User: The target is a Vigna (S)-ureidoglycine aminohydrolase cupin domain-containing protein.

Target sequence: MSNVIEKLGLKIIRNPPEEMLTELGVRQWTRWSCPPKSFHWIYGFKETCYILEGKVKITIKNESVEIVAGDLVVFPKGMSCTWDILVAVDKHFSYA

Starting nanobody: QVQLQESGGGTVQPGGSLKLSCSAAPESFSSLSIVGWFRQAPGQEREFVAGINWDIGATYYADSVKGRFTISRDNAMNAVYLQMNSVKAEDTAVYYCAASRDPYVPIFDRLYDYWGQGTQVTVSS

A model of the two together, with the target as the first chain:
């Protein structure tokens, strides 16, 4: 059973079943990689991503949530946040 | 105003390697936010290959090239490179360098403002 977290419009599905990833086509999505770094990001499109490796603190309006390997994360269009990458990230992503 | 120029295209054997370069003038890449490589094979739509966010250093790869191609930058030479390894026949295409000032422009070609004229890569025996 997947653990779902919703915070300030950010949706996190922890360790979704492989059947879900397959049905969404996650493993054919664009790959993104980034070393440890802090930066601001504004989402021009809804983004769904699956974290393969890494640890990131996402801060929204002074509240934070951590995303890690095994998380399927949905960022809504228009979200403004800070990414603090603590462990280098490798992920798949797609736009809604 | 910026003009992009690709170089390094040519013929390469399957399994071989080739390095493409992209230069910018008169503005340097430091005034741009994202640089991407796209490719178009005959009869196919232009597709995203790889990209790099100039300031952040994050890299993007289409799944079909991940692990085989490496995008990189050189601030001193004001250049972006695409190292193509383990090439396959399906990599045959015209390769285009593109750039945008909008750091949030990801993989869609219609969102890039500046384009080179392209360089041909042919994978053949």
């Amino acid at each position: 059973m997947s653990n779902v977290i919703e915070k300030l419009g950010l949706k996190i599905i922890r360790n979704p079943p492989e059947e879900m990833l397959t049905e969404l086509g996650v493993r054919q999505w664009t790959r993104w990689s980034c070393p440890p770094k802090s930066f601001h990001w504004i989402y021009g499109f809804k983004e769904t991503c699956y974290i393969l490796e890494g640890k990131v603190k996402i801060t929204i309006k002074n509240e934070s949530v951590e995303i890690v390997a095994g998380d399927l994360v949905v960022f809504p269009k228009g979200m403004s946040c800070t990414w603090d990458i603590l462990v280098a990230v490798d992920k798949h992503f797609s736009y809604a | 105003q910026v003009q992009l120029q690709e170089s390094g295209g040519g013929t390469v054997q399957p399994g071989g390697s080739l390095k493409l370069s992209c230069s910018a003038a008169p503005e340097s890449f430091s005034s741009l936010s994202i640089v991407g490589w796209f490719r178009q094979a005959p009869g196919q739509e232009r597709e995203f290959v790889a990209g790099i966010n100039w300031d952040i250093g994050a890299t993007y790869y289409a799944d079909s090239v991940k692990g085989r191609f490496t995008i990189s930058r050189d601030n001193a030479m004001n250049a972006v490179y695409l190292q193509m390894n383990s090439v396959k026949a399906e990599d045959t295409a015209v390769y285009y360098c593109a750039a945008s000032r909008d750091p949030y422009v990801p993989i869609f070609d219609r969102l890039y403002d500046y384009w080179g004229q392209g360089t041909q890569v042919t994978v053949s025996s």

Every structure and binding outcome here is computed, not measured.

Tell me whether I56V, P103T and Y104I together leave the nanobody binding better or worse.

Expert: Far worse, by prediction. The binder's Ile56, in CDR2, rests against target Phe39 and Trp41. In CDR3, Pro103 grazes target Trp41, while Tyr104 lies against it and Ile42. The candidate has no reliable pose, and no single mutation can be blamed. The starting design remains the template, the best design so far.

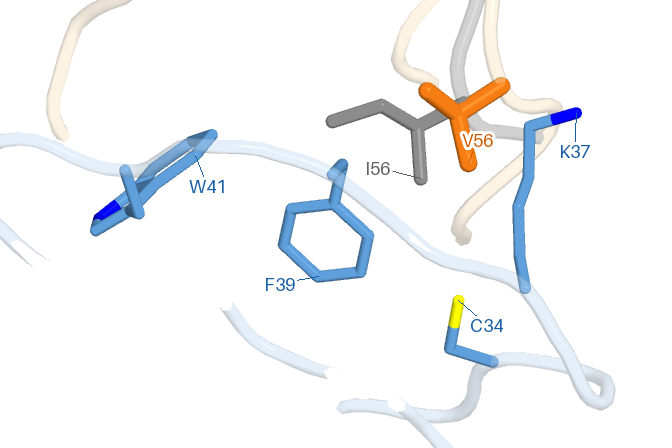
I56V overlaid on the template's pose near target Phe39 and Trp41, with the old side chain gray, the new one orange and target residues blue. Only one of the repeated predictions is pictured each time, with dashes for its possible hydrogen bonds; only those that persist from model to model count as bonds in the text.

User: Does T59L reduce binding to the target?

Expert: Yes, predicted binding drops sharply. The binder's Thr59 shares a backbone hydrogen bond with target Ser33, and with leucine no dependable complex emerges. That contact doesn't explain the loss, since leucine has the same backbone.

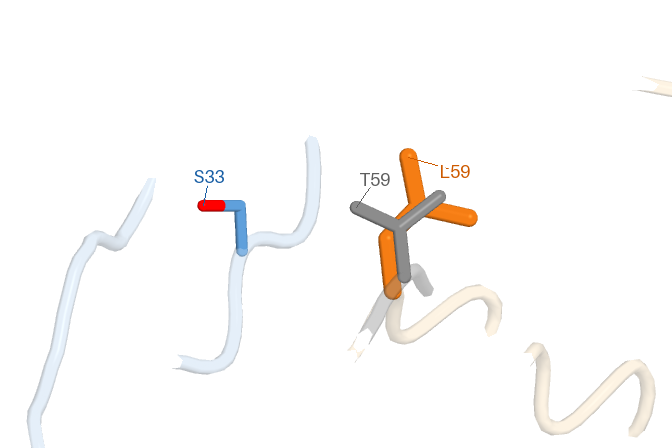
T59L overlaid on the template's pose beside target Ser33.

User: Quick sanity check on P106V: gain, loss, or wash?

Expert: A large predicted loss. The binder's Pro106, in CDR3, sits against target Tyr95, and the valine candidate can't be placed reliably. Valine may give up proline's rigidity while offering nothing in return.

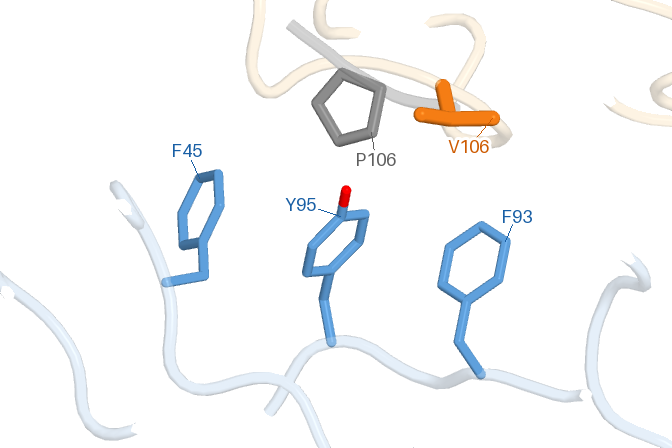
P106V with target Phe45, Phe93 and Tyr95.

User: Determine whether binding rises after N53D, Y104R and F108I.

Expert: Yes, predicted binding rises, and this candidate becomes the template. Binder Asp53 only brushes target Trp41, as asparagine did. Binder Arg104 keeps target Trp41, loses Ile42 and adds a backbone hydrogen bond to Tyr95. Binder Ile108 meets target Phe45 and Tyr95, like the phenylalanine before it. The binder's Pro103 and Ile107 also gain packing against target Trp41 and Phe93, respectively. CDR3 may fit this aromatic surface better, but no one mutation can take the credit.

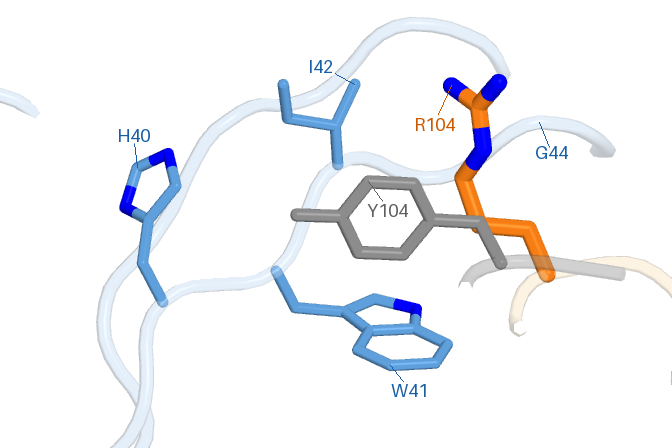
Y104R with target His40, Trp41, Ile42 and Gly44.

User: Would Y60F, P106I and I108W likely compromise the binder's hold?

Expert: Yes, the predicted hold is far weaker. In the template, Tyr60 hydrogen-bonds to target Trp32 and lies against it and Phe93. Binder Pro106 skims target Tyr95, and binder Ile108 contacts that ring and target Phe45. The candidate has no trustworthy pose. The lost hydroxyl or added bulk could matter, but their effects can't be separated.

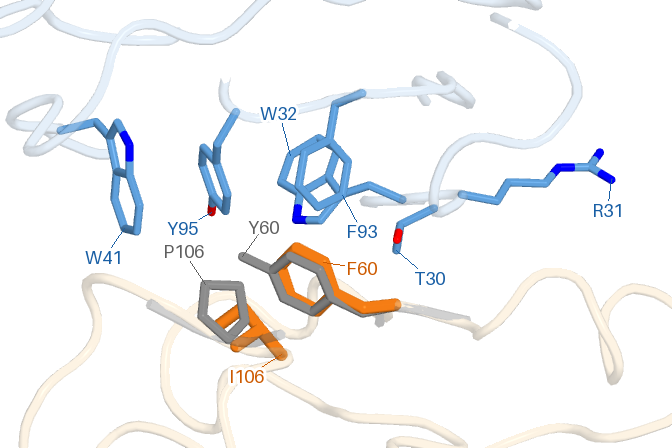
Y60F and P106I with target Trp32, Trp41, Phe93 and Tyr95.

User: Say D53M goes into the binder. Gain, loss, or no real change?

Expert: A predicted loss. Binder Met53 presses against target Trp41, which aspartate hardly reached, but the binder's Ile56 loses its contact with that ring. The longer side chain may displace a useful neighbor.

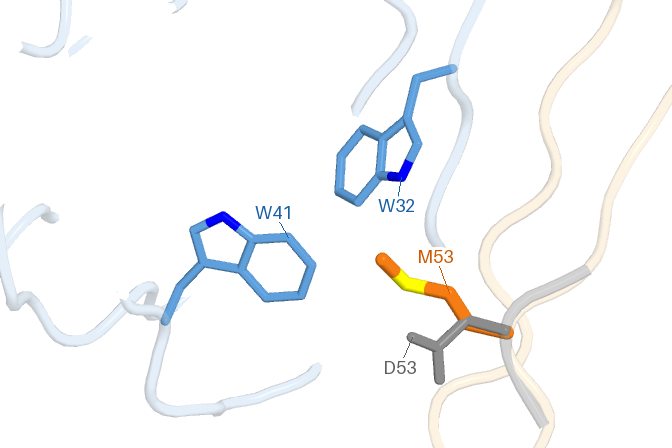
D53M with target Trp32 and Trp41.

User: Does Y60D leave binding better or worse than the template's?

Expert: Far worse in the prediction, with no credible pose. The binder's Tyr60 lies against target Trp32 and Phe93, and a short, charged aspartate probably suits those rings poorly.

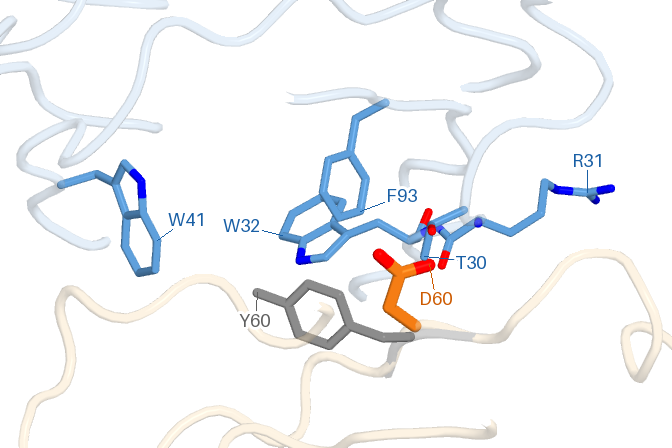
Y60D overlaid on the template's pose near target Trp32 and Phe93.

User: Does R104W reduce binding?

Expert: Yes, computed binding falls steeply. Binder Arg104 contacts target Trp41 and makes a backbone hydrogen bond to Tyr95, whereas tryptophan leaves the pose uncertain. Its broad, rigid rings may not fit here.

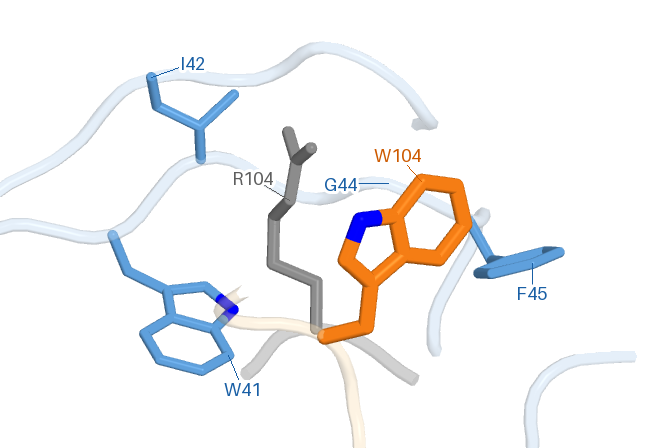
R104W overlaid on the template's pose near target Trp41 and Ile42.

User: Quick check on A58Q: gain, loss, or wash?

Expert: A heavy predicted loss. The binder's Ala58 tucks against target Trp32 and Cys34, and glutamine yields no convincing complex. There may be room for little more than a methyl group.

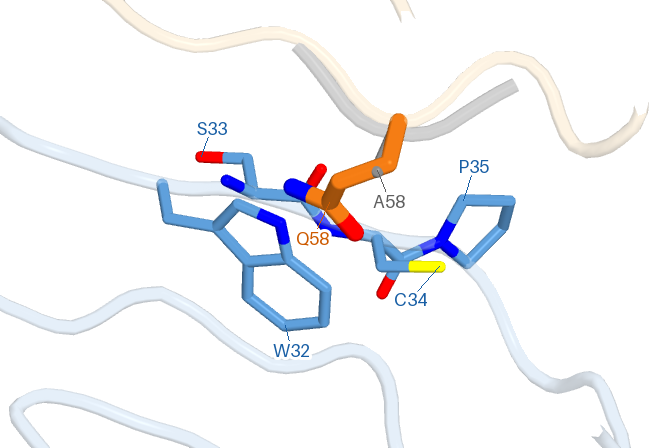
A58Q overlaid on the template's pose near target Trp32 and Cys34.

User: Determine whether binding rises after T59L on the current template.

Expert: Yes, it is predicted to rise, and Leu59 joins the template. It keeps threonine's backbone hydrogen bond with target Ser33, so the contacts don't explain the gain. The same mutation fares badly without N53D, Y104R and F108I, which shows how an outcome can depend on the surrounding sequence.

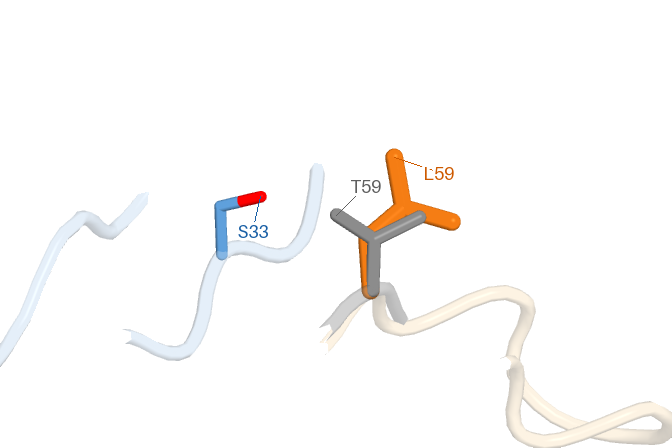
T59L beside target Ser33.

User: Would R104V likely compromise the hold?

Expert: Yes, severely, according to the prediction. In this template Arg104 lies against target Gly44, and the valine candidate finds no settled position. A short, branched side chain may lack the reach or polarity this site favors.

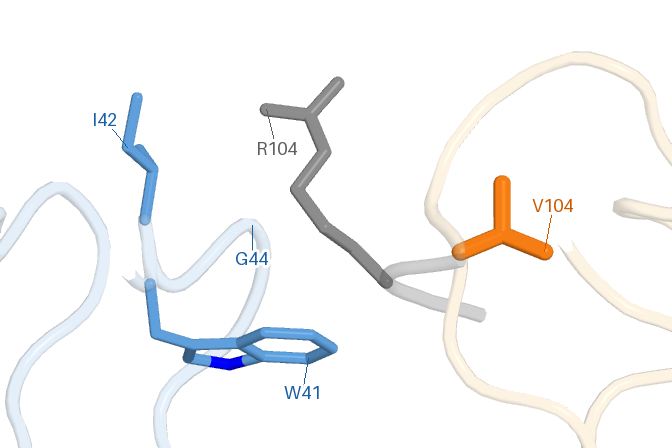
R104V with target Trp41, Ile42 and Gly44.

User: Suppose the binder carries Y60M. Gain, loss, or no real change?

Expert: A computed loss. Binder Met60 still touches target Trp32 and Phe93, but tyrosine's hydrogen bond to Trp32 is gone. Nonpolar contact alone seems not to replace the ring and its hydroxyl.

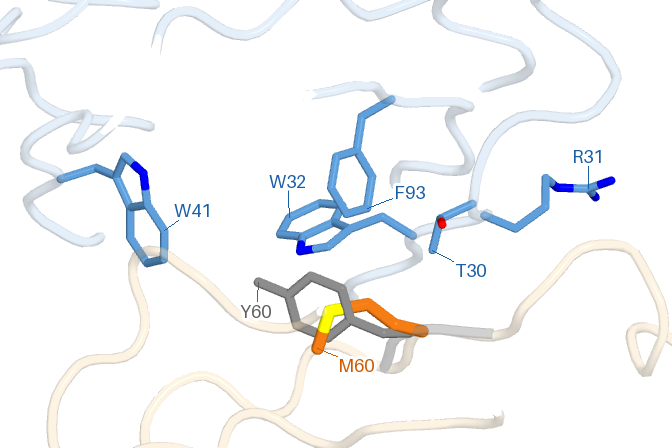
Y60M with target Trp32 and Phe93.

User: Tell me whether R104L makes binding better or worse.

Expert: Much worse, as modelled. The template's Arg104 contacts target Gly44, while leucine gives no reliable pose. Leucine reaches further than valine, so a little more nonpolar length apparently isn't enough.

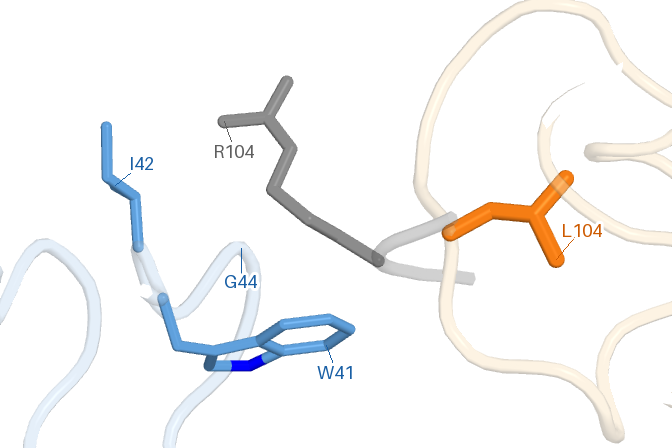
R104L overlaid on the template's pose near target Trp41, Ile42 and Gly44.

User: Does Y60D reduce binding with the binder's Leu59 in place?

Expert: Yes, predicted binding again falls sharply, with no dependable pose. Aspartate probably can't replace tyrosine's packing against target Trp32 and Phe93 in either template.

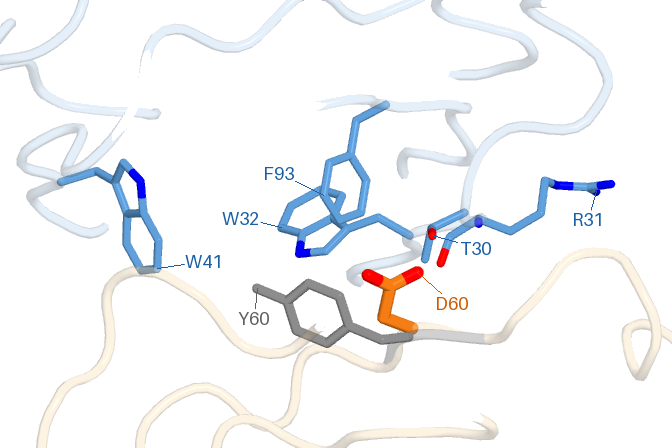
Y60D overlaid on the template's pose near target Arg31, Trp32 and Phe93.

User: And I108L: gain, loss, or wash?

Expert: A predicted wash, so the template keeps Ile108. Both side chains rest on target Phe45 and Tyr95, which seem to accept either shape of a similarly sized hydrophobic group.

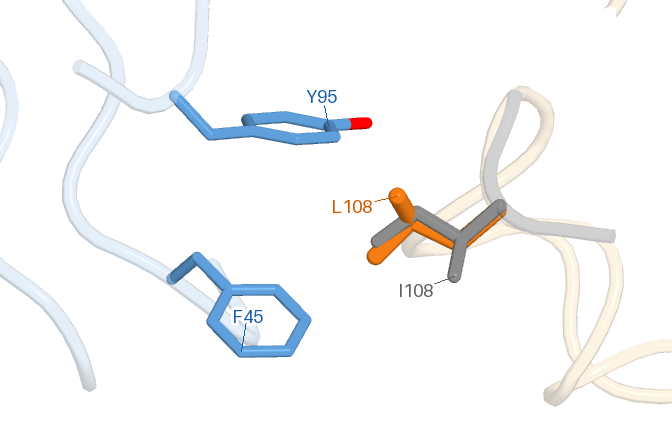
I108L with target Phe45 and Tyr95.

User: Determine whether binding rises after A58L.

Expert: No, it is expected to fall a long way. Binder Ala58 fits against target Trp32 and Cys34, but the leucine candidate can't be placed with confidence. Polar glutamine and nonpolar leucine both fail, suggesting that size is the problem.

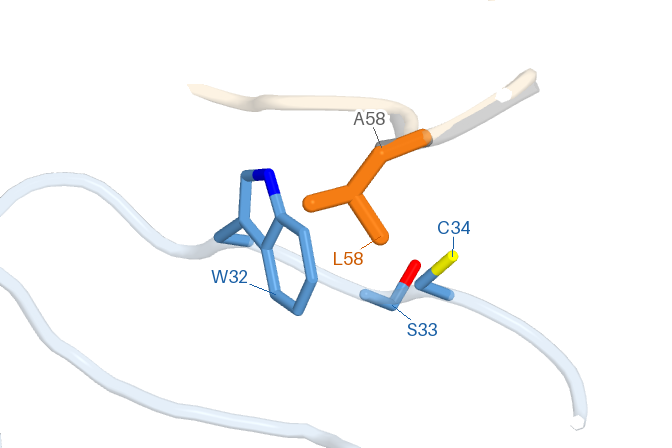
A58L overlaid on the template's pose near target Trp32, Ser33 and Cys34.

User: Would I107L likely compromise the hold?

Expert: Unlikely; the modelled hold stays about the same. Binder Leu107 keeps target Phe93 and Tyr95 and adds Thr30, while binder Val105 loses contact with target Phe45. These changes may cancel out, and the template retains Ile107.

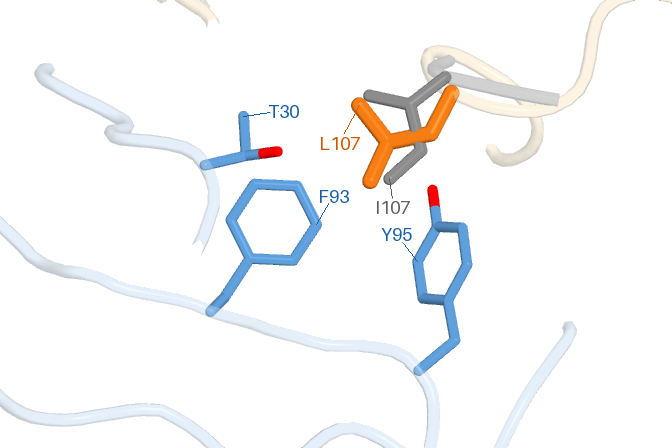
I107L with target Thr30, Phe93 and Tyr95.

User: Say P106T goes in. Gain, loss, or no real change?

Expert: A predicted gain, and this candidate becomes the template. Where proline only grazed target Tyr95, binder Thr106 hydrogen-bonds to it and also rests on target Trp41. That apparently outweighs losing the hydrogen bond from binder Tyr60 to target Trp32 and the contact from binder Val105 to target Phe45. The failure of similarly shaped valine suggests the hydroxyl matters, though that result comes from a different template.

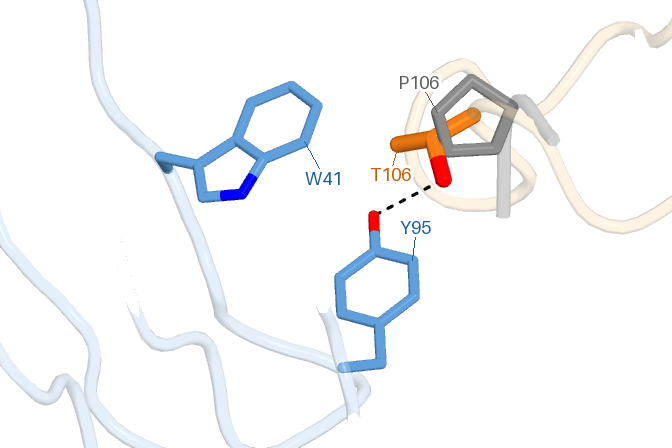
P106T with target Trp41 and Tyr95.

User: Tell me whether R104I leaves binding better or worse.

Expert: Far worse, by prediction. The template's Arg104 now lies against target Trp41 and Ile42, and isoleucine gives no credible complex. Tyrosine and arginine both support a pose here, unlike tryptophan, valine, leucine and isoleucine, so a long side chain with a polar tip may be what fits.

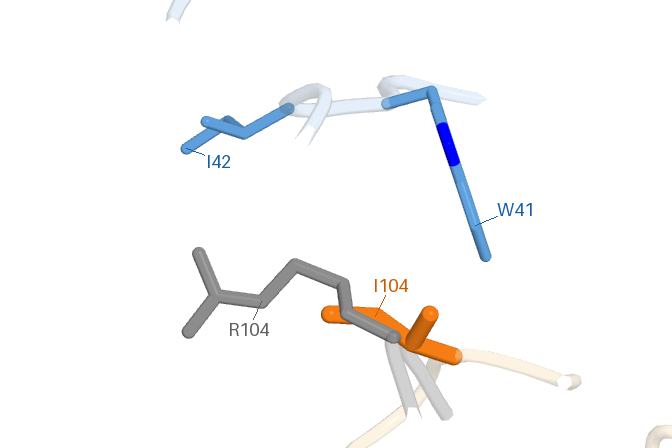
R104I overlaid on the template's pose near target Trp41 and Ile42.

User: Which design is best overall, and what does this target want from a binder?

Expert: The best carries N53D, T59L, Y104R, P106T and F108I. It is predicted to bind far better than the start, with a confidently modelled interface.

Final sequence: QVQLQESGGGTVQPGGSLKLSCSAAPESFSSLSIVGWFRQAPGQEREFVAGIDWDIGALYYADSVKGRFTISRDNAMNAVYLQMNSVKAEDTAVYYCAASRDPRVTIIDRLYDYWGQGTQVTVSS

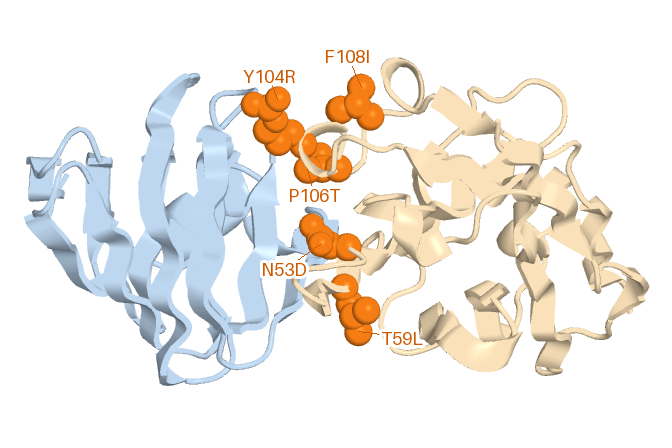
The final complex, with the target pale blue, the binder pale orange and the side chains that differ from the start as orange spheres.

The predictions favor a binder that pairs backbones with a target strand and covers the nearby aromatic rings. The binder's Leu59 and framework Tyr61 make backbone hydrogen bonds with target Ser33 and Arg31. Beside them, binder position 58 does best with a tiny alanine against target Trp32 and Cys34, and position 60 with tyrosine against target Trp32 and Phe93. Binder Ile56 covers target Lys37, Phe39 and Trp41.

In CDR3, they favor a long, polar-tipped arginine at 104 against target Trp41 and Ile42, and a threonine at 106 that hydrogen-bonds to target Tyr95. Isoleucine or leucine serves about equally at 107 and 108, over target Phe45, Phe93 and Tyr95.

They disfavor bulk at binder position 58, aspartate or methionine at 60, methionine at 53 and hydrophobic replacements at 104. Valine at 106 and leucine at 59 both hurt the starting design, yet that leucine helps later, so a rejected mutation can deserve another look once the template changes.